Researcher: A tryptophan on a strand, close to an arginine, marks this site on a bacterial RelE/ParE family toxin from a type II toxin-antitoxin system. The binder is a nanobody, numbered sequentially rather than by an antibody scheme.

Target: MEMRIEWSEISERQLKEIFNYYSIEATPTIAKKIINRIINRVFILKDHPLSGPKEELLSEYPEEFRYLVESNYKIIYWIRNDVITIASVFDCRQNPVKMKKLLE

Starting nanobody: QGQLVESGGGLVQPGGSLRLSCADAGSIFFFSTMGWYRQAPGKERELVARITKNGGINYADFVKGRFTISRDNAKSTLYLQMNSLKPEDTAMYYCAKNSPGDDDDDFLYWGQGTRVTVSA

Structure prediction before any mutation:
């Protein structure tokens, strides 16, 4: 049975924001590398879906959120059936309360 | 997962040209595999053209150099330039897209389609 990765609307918007930010603040080439690192980290989940620890700050939600870390980014995900949903790509340096609000 | 919106269809004479567009401002196209499909009445939906996340392009055999797929990542728009149109190109044309990084052959997200009619 093959797992499939889906990105939430929030997480796609966050990828676009990250890409745009680094395209201006560095170069488009650097921005592409950063986004590709995040994507590649996420796709490891197809073979290791439970490798991310549970996210304690989101334990009140029924999804049972888990996370991966890539560079400064925390990748929030959850699993249902054969689908891994990427809920958010959150900058680890921001206030965790902001993470909760983004997912509400 | 924004909403893919196709446009540019219409009625055209044989030998004419049309340019189809597919837009979704909320999506990041640059890292996604996308494609154009068509479905004529009573027929199965078939691939017309595909552009991969890395820029690789594939065309169906019936295209025979008449169509060109392209995209503009800044405008979040996918294009299909259709030249030398024939009556057998008459169909509903659909835009399709996968999630970032996903290169699966089965597309997850589909537009509602734009109609192309080629008749004298």
């Amino acid at each position: 049975m093959e797992m499939r990765i889906e990105w939430s609307e929030i997480s796609e918007r966050q990828l676009k924001e990250i890409f745009n930010y680094y395209s201006i603040e560095a170069t488009p080439t650097i921005a592409k590398k950063i986004i590709n690192r995040i994507i590649n980290r996420v796709f490891i989940l197809k073979d290791h879906p439970l490798s991310g620890p549970k996210e304690e700050l989101l334990s009140e939600y029924p999804e049972e959120f888990r996370y991966l870390v890539e560079s400064n980014y925390k990748i929030i995900y959850w699993i249902r059936n054969d689908v891994i949903t990427i809920a958010s790509v959150f900058d680890c340096r921001q206030n965790p309360v902001k993470m909760k609000k983004l997912l509400e | 997962q924004g909403q893919l919106v196709e446009s540019g269809g219409g009625l055209v004479q044989p030998g004419g040209s049309l340019r189809l567009s597919c837009a979704d401002a909320g999506s990041i196209f640059f890292f996604s595999t996308m494609g154009w499909y068509r479905q004529a009445p009573g027929k199965e939906r078939e691939l017309v053209a595909r552009i991969t996340k890395n820029g690789g392009i594939n065309y169906a055999d019936f295209v025979k150099g008449r169509f060109t797929i392209s995209r503009d990542n800044a405008k979040s728009t996918l294009y299909l330039q259709m030249n030398s149109l024939k009556p057998e190109d008459t169909a509903m044309y659909y835009c399709a897209k996968n999630s970032p990084g996903d290169d699966d052959d089965d597309f997850l997200y589909w537009g509602q389609g734009t109609r192309v009619t080629v008749s004298a």

Modeller: The structures are computed, not measured, so every binding effect is a prediction. Initially, the nanobody's CDR3 meets that tryptophan, W7, and that arginine, R4, while CDR1 lies against the target's helices. Each variant is compared with the parent, the best design so far.

Researcher: What is the expected affinity change for D102F+L108N?

Modeller: A decrease. In the parent's CDR3, D102 forms a salt bridge with target R4 and L108 rests against it. Losing the charge, the hydrophobic contact or both may be responsible; the variant has no reliable pose to inspect.

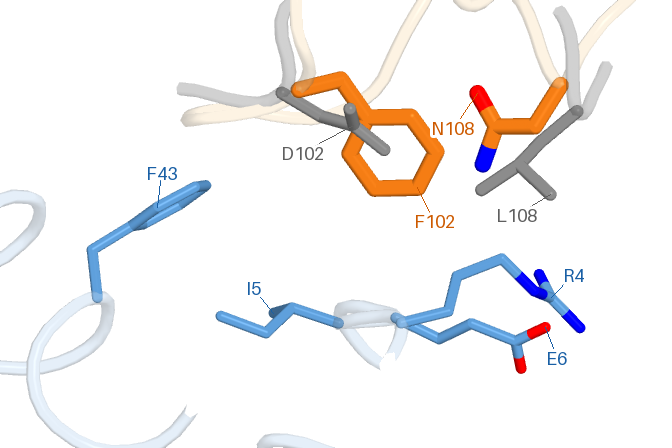
D102F+L108N near target R4 and E6, with old side chains gray, new ones orange and target residues blue. The close-ups each come from a single predicted structure, whose polar contacts are dashed; a bond that most other predictions lack is treated as absent in the text.

Researcher: Does G101R tend to improve or spoil binding?

Modeller: It tends to spoil predicted binding. This CDR3 glycine only grazes target I39 and F43. Arginine may be hard to accommodate in this parent's loop, though its placement is uncertain.

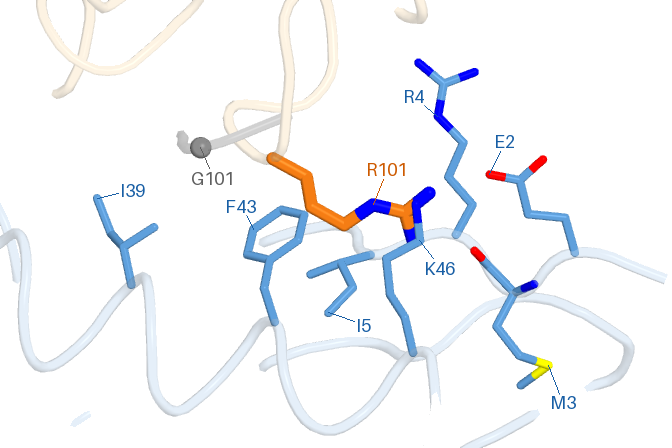
G101R laid onto the parent's pose, near target I39 and F43.

Researcher: Claim: F31T+P100I+D102T and the parent bind about equally. True or false?

Modeller: False; the variant is predicted to bind worse, with no dependable pose. Binder F31 covers target F19, K32, I35, N36 and I39, while binder P100 fits against target W7, E12 and L15. Both side chains change and D102's salt bridge goes too, so blame can't be apportioned.

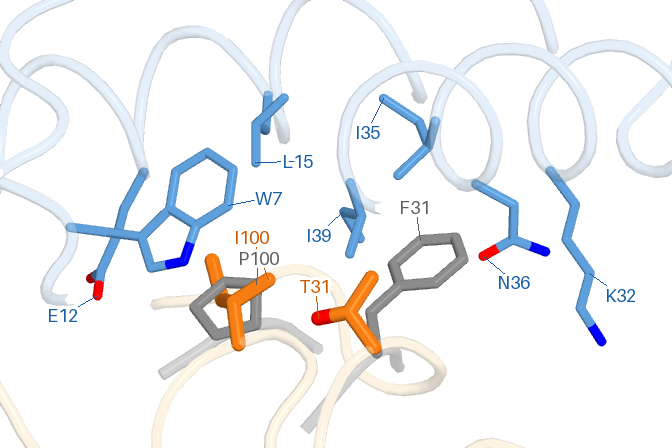
P100I and F31T near target W7, L15, I35 and I39.

Researcher: How would S27R change the interaction?

Modeller: It would strengthen it, by prediction. The CDR1 serine hardly reaches the target, whereas the longer, positive arginine lies along target E9 and E12 and forms a salt bridge with E12. Hydrogen bonds also appear from binder I28's backbone to E12, and from binder S99 to target W7's backbone. These apparently outweigh binder D24 nearing the like-charged E9. This becomes the parent.

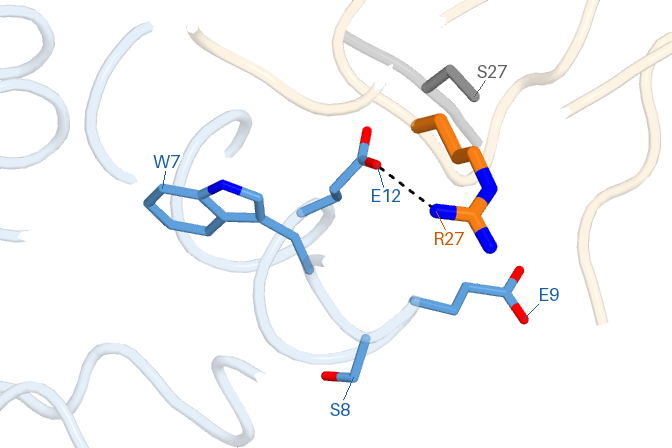
S27R beside target E9 and E12.

Researcher: What affinity change is expected for I28A+N98P?

Modeller: A large decrease. Binder I28 nestles against target L15 and K16, and binder N98 hydrogen-bonds to target R4. Alanine offers less hydrophobic surface, while proline removes the polar side chain and constrains CDR3. Either could explain why no convincing complex emerges.

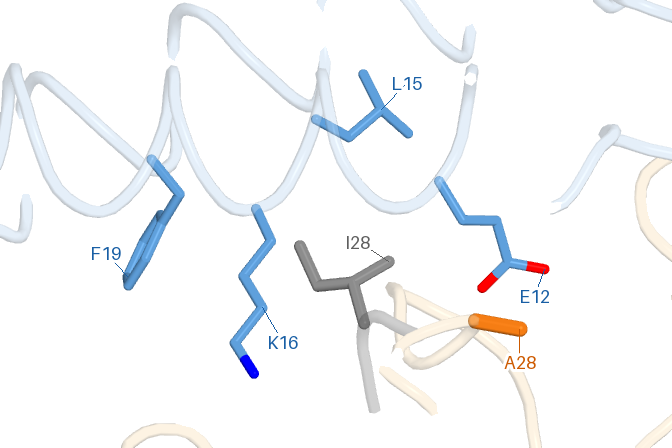
I28A laid onto the parent's pose, near target L15 and K16.

Researcher: Does D106E improve binding or spoil it?

Modeller: It is predicted to spoil it. D106 in CDR3 hydrogen-bonds to target R4 through its backbone. Glutamate keeps the charge, so its extra length may be the problem, but the pose is too uncertain to say.

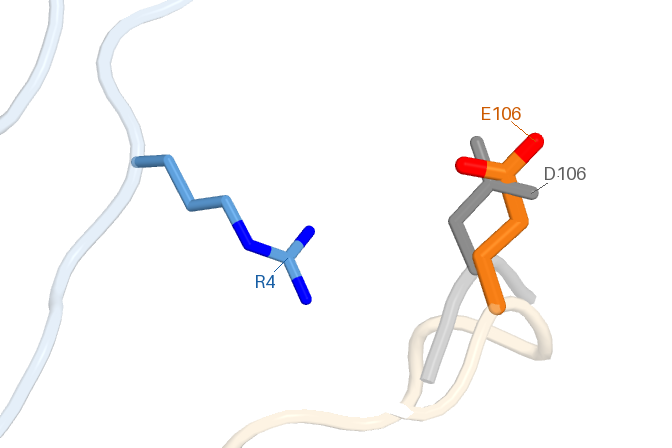
D106E beside target R4.

Researcher: True or false: R27S+D104S binds about as well as the parent?

Modeller: False; its modelled binding is worse and its placement doubtful. The serines replace binder R27, paired with target E12, and binder D104, which leans on target R4. Given the earlier gain from S27R, the reversal is a likely contributor.

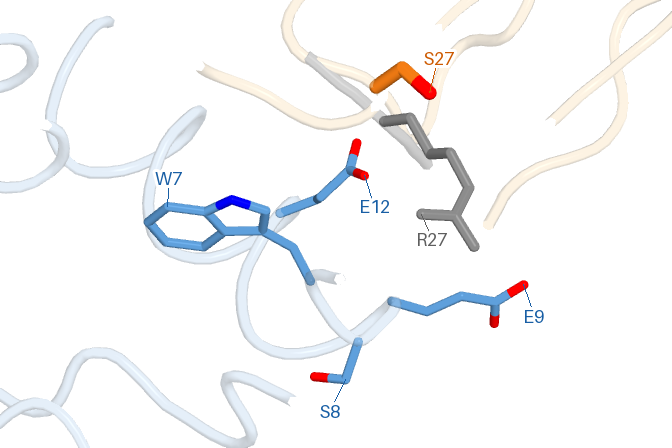
R27S beside target E9 and E12.

Researcher: How would G101R change the interaction now that the parent carries R27?

Modeller: It would be expected to weaken it greatly. Glycine's marginal contact with target I39 and F43 gives way to no trustworthy pose, so this loop may still need a small or flexible residue.

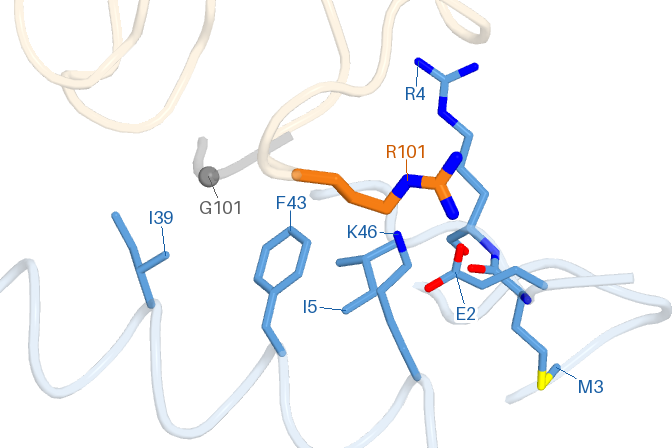
G101R overlaid on the parent's pose, near target I39 and F43.

Researcher: What is the expected affinity change for S99G+D104S?

Modeller: An increase. Binder position 99 gives up its packing and hydrogen bond with target W7, and position 104 nearly lets go of target R4, but binder D106 gains a salt bridge to R4. Perhaps a more flexible, less acidic CDR3 settles better. Neither substitution can be credited alone, and both carry forward.

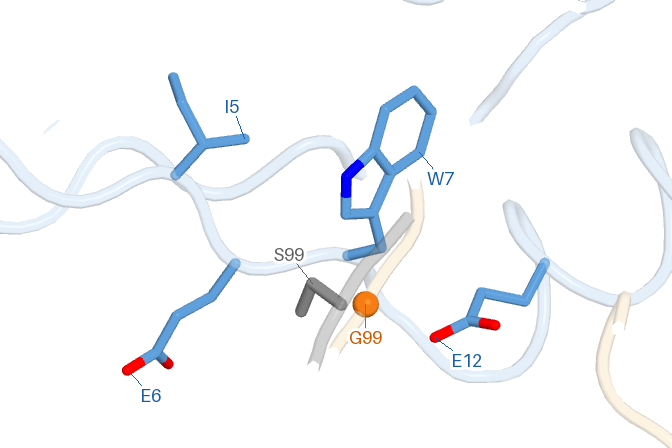
S99G near target W7 and E12.

Researcher: Does G55D+G101R+D103T tend to help or harm binding?

Modeller: It harms predicted binding severely. Binder G55, in CDR2, and D103, in CDR3, have no stable target contact, and G101 just brushes target I39 and F43. With the variant's pose unresolved, contacts don't explain the loss.

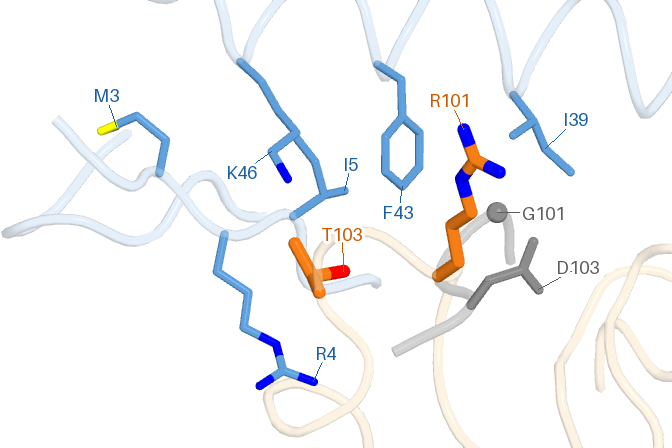
G101R and D103T laid onto the parent's pose, near target R4, I39 and F43.

Researcher: Claim: N98W and the parent bind about equally. True or false?

Modeller: False; the variant is predicted to bind far worse. Binder N98 now only skims target R4, and tryptophan finds no lasting contact. Its bulk may distort CDR3: the nanobody shifts, losing the D102 salt bridge and D106 backbone hydrogen bond to R4, plus framework A25's hydrogen bond to target K16.

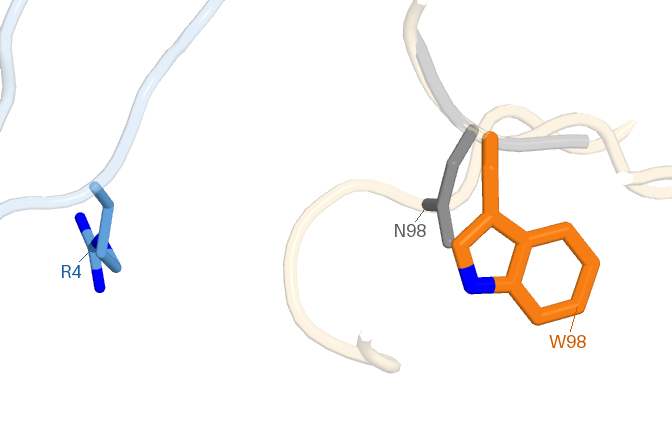
N98W near target R4.

Researcher: How would P100I change the interaction?

Modeller: It would weaken the modelled interaction sharply. Isoleucine keeps proline's backbone hydrogen bond to target W7 and its packing with W7, E12, L15 and I39. Yet the pose moves, and binder A25, F31 and K97 lose their links to target K16, N36 and E12, respectively. Proline's rigidity probably helps align the wider interface.

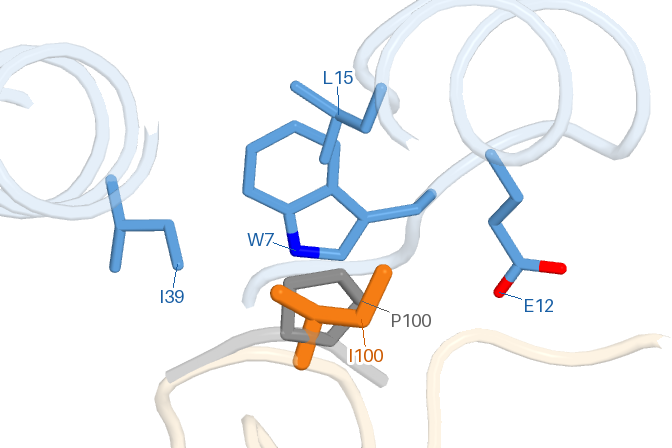
P100I among target W7, E12, L15 and I39.

Researcher: What affinity change is expected for G101R+D103T?

Modeller: A large decrease, with no credible pose. Binder G101 scarcely meets target I39 and F43, and D103 holds nothing steadily, so loop shape may be at issue. The earlier drop evidently doesn't require G55D.

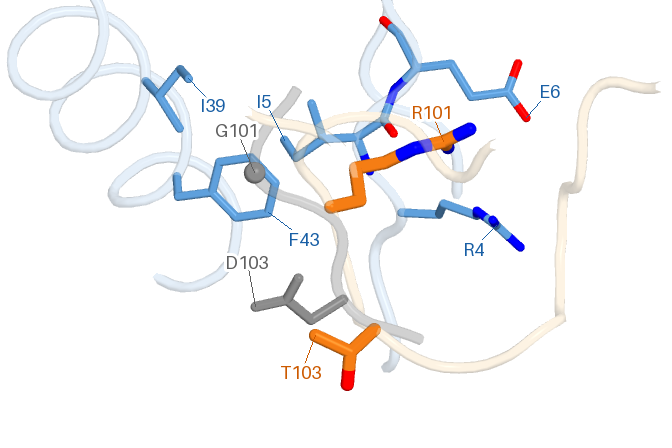
G101R+D103T overlaid on the parent's pose, near target I39 and F43.

Researcher: Does R27S+F31L+S32Y tend to improve or spoil binding?

Modeller: It spoils computed binding badly. In CDR1, S27 loses target E9, E12 and a hydrogen bond to W7's backbone, while L31 keeps only I35 and I39 of phenylalanine's target patch. Binder Y32 gains a hydrogen bond to E12 and I28 reaches target F19, but the pose shifts and binder K97's salt bridge to E12 breaks.

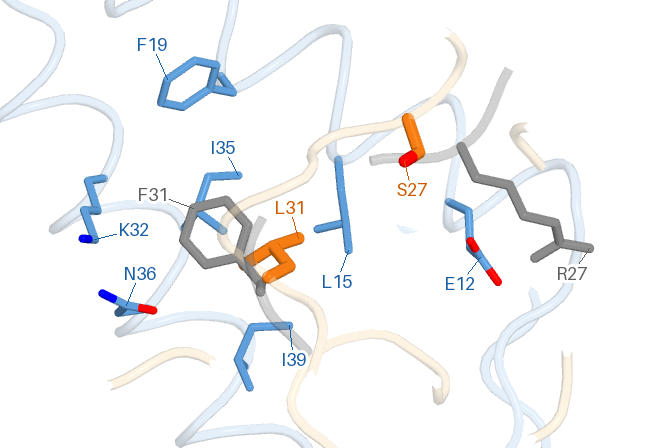
F31L and R27S near target E12, F19, I35 and I39.

Researcher: True or false: K53Y+G101R+Y109V binds about as well as the parent?

Modeller: False; it is predicted to bind better, and becomes the parent. Binder R101 now stretches across target I39 and F43 and hydrogen-bonds to N40, using both its hydrocarbon stem and polar tip. Neither Y53 in CDR2 nor V109 in CDR3 contacts the target steadily. Binder Y109's hydrogen bond to target W7's backbone disappears, and binder F31 leaves target F19 and I35. Since G101R alone hurts earlier parents, one or both companions may help the loop accommodate it.

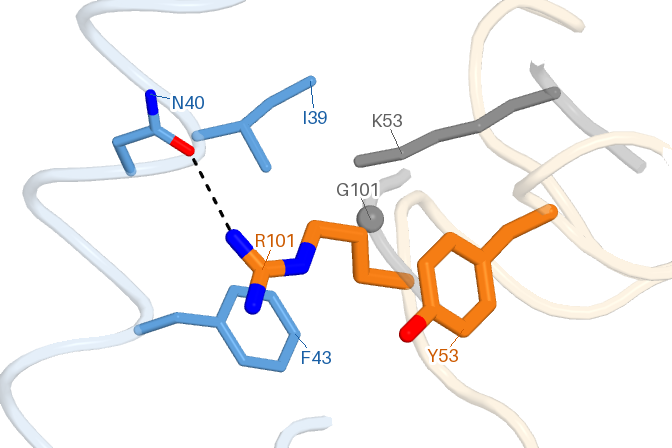
G101R and K53Y with target I39, N40 and F43.

Researcher: How would I28V+F31K+L108K change the interaction?

Modeller: It would weaken it greatly, by prediction, leaving no clear pose. Valine shortens a side chain touching target E12, L15, K16 and F19. The lysines replace hydrophobic residues lying against target K32 and R4, respectively, so charge repulsion may compound lost packing.

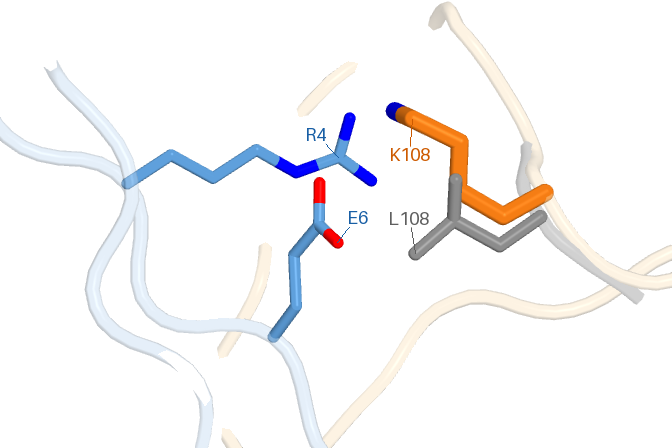
L108K laid onto the parent's pose, beside target R4 and E6.

Researcher: What is the expected affinity change for R27K+I28L?

Modeller: A large decrease, although both substitutions are conservative. Lysine lacks arginine's broad hydrogen-bonding tip for target E12, and leucine branches differently from the isoleucine against target L15, K16 and F19. Shape may matter at either position, but the variant can't be placed reliably.

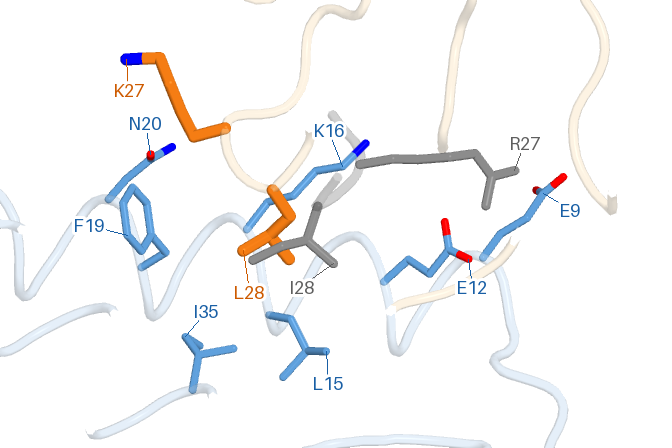
R27K+I28L near target E9, E12, L15 and F19.

Researcher: Which design is best overall?

Modeller: The one carrying S27R+K53Y+S99G+G101R+D104S+Y109V. It is predicted to bind far better than the start, with a confidently modelled interface.

Its sequence: QGQLVESGGGLVQPGGSLRLSCADAGRIFFFSTMGWYRQAPGKERELVARITYNGGINYADFVKGRFTISRDNAKSTLYLQMNSLKPEDTAMYYCAKNGPRDDSDDFLVWGQGTRVTVSA

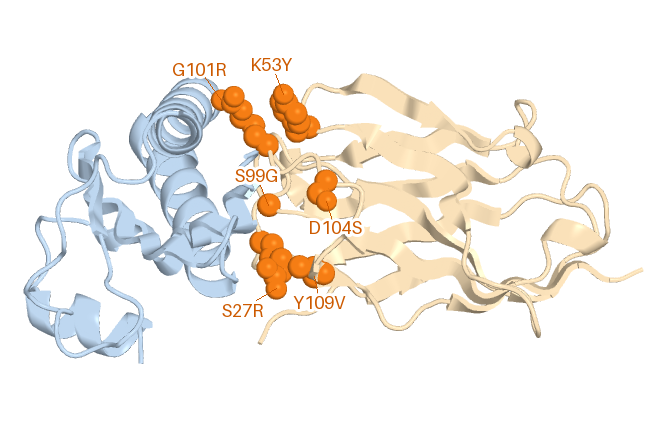
The final complex, with the target pale blue, the binder pale orange and side chains that differ from the start as orange spheres.

Researcher: What does this target want from a binder?

Modeller: In CDR1, the predictions favor arginine at 27 against target E9 and E12, isoleucine at 28 against L15, K16 and F19, and phenylalanine at 31 against K32, N36 and I39, though the last two only ever change alongside other positions.

In CDR3, they favor a rigid proline at 100 on target W7, with binder N98, D102, D106 and L108 surrounding target R4 with polar, acidic and hydrophobic side chains. Binder K97, never varied, also pairs with target E12. Small residues at 99 and 104 help as a pair, while arginine at 101, reaching target I39, N40 and F43, helps here only alongside K53Y+Y109V.

They argue against tryptophan's bulk at 98, a longer acid at 106 and, less certainly, lysines facing the target's positive residues. Even swaps that preserve charge or hydrophobicity can cost predicted affinity.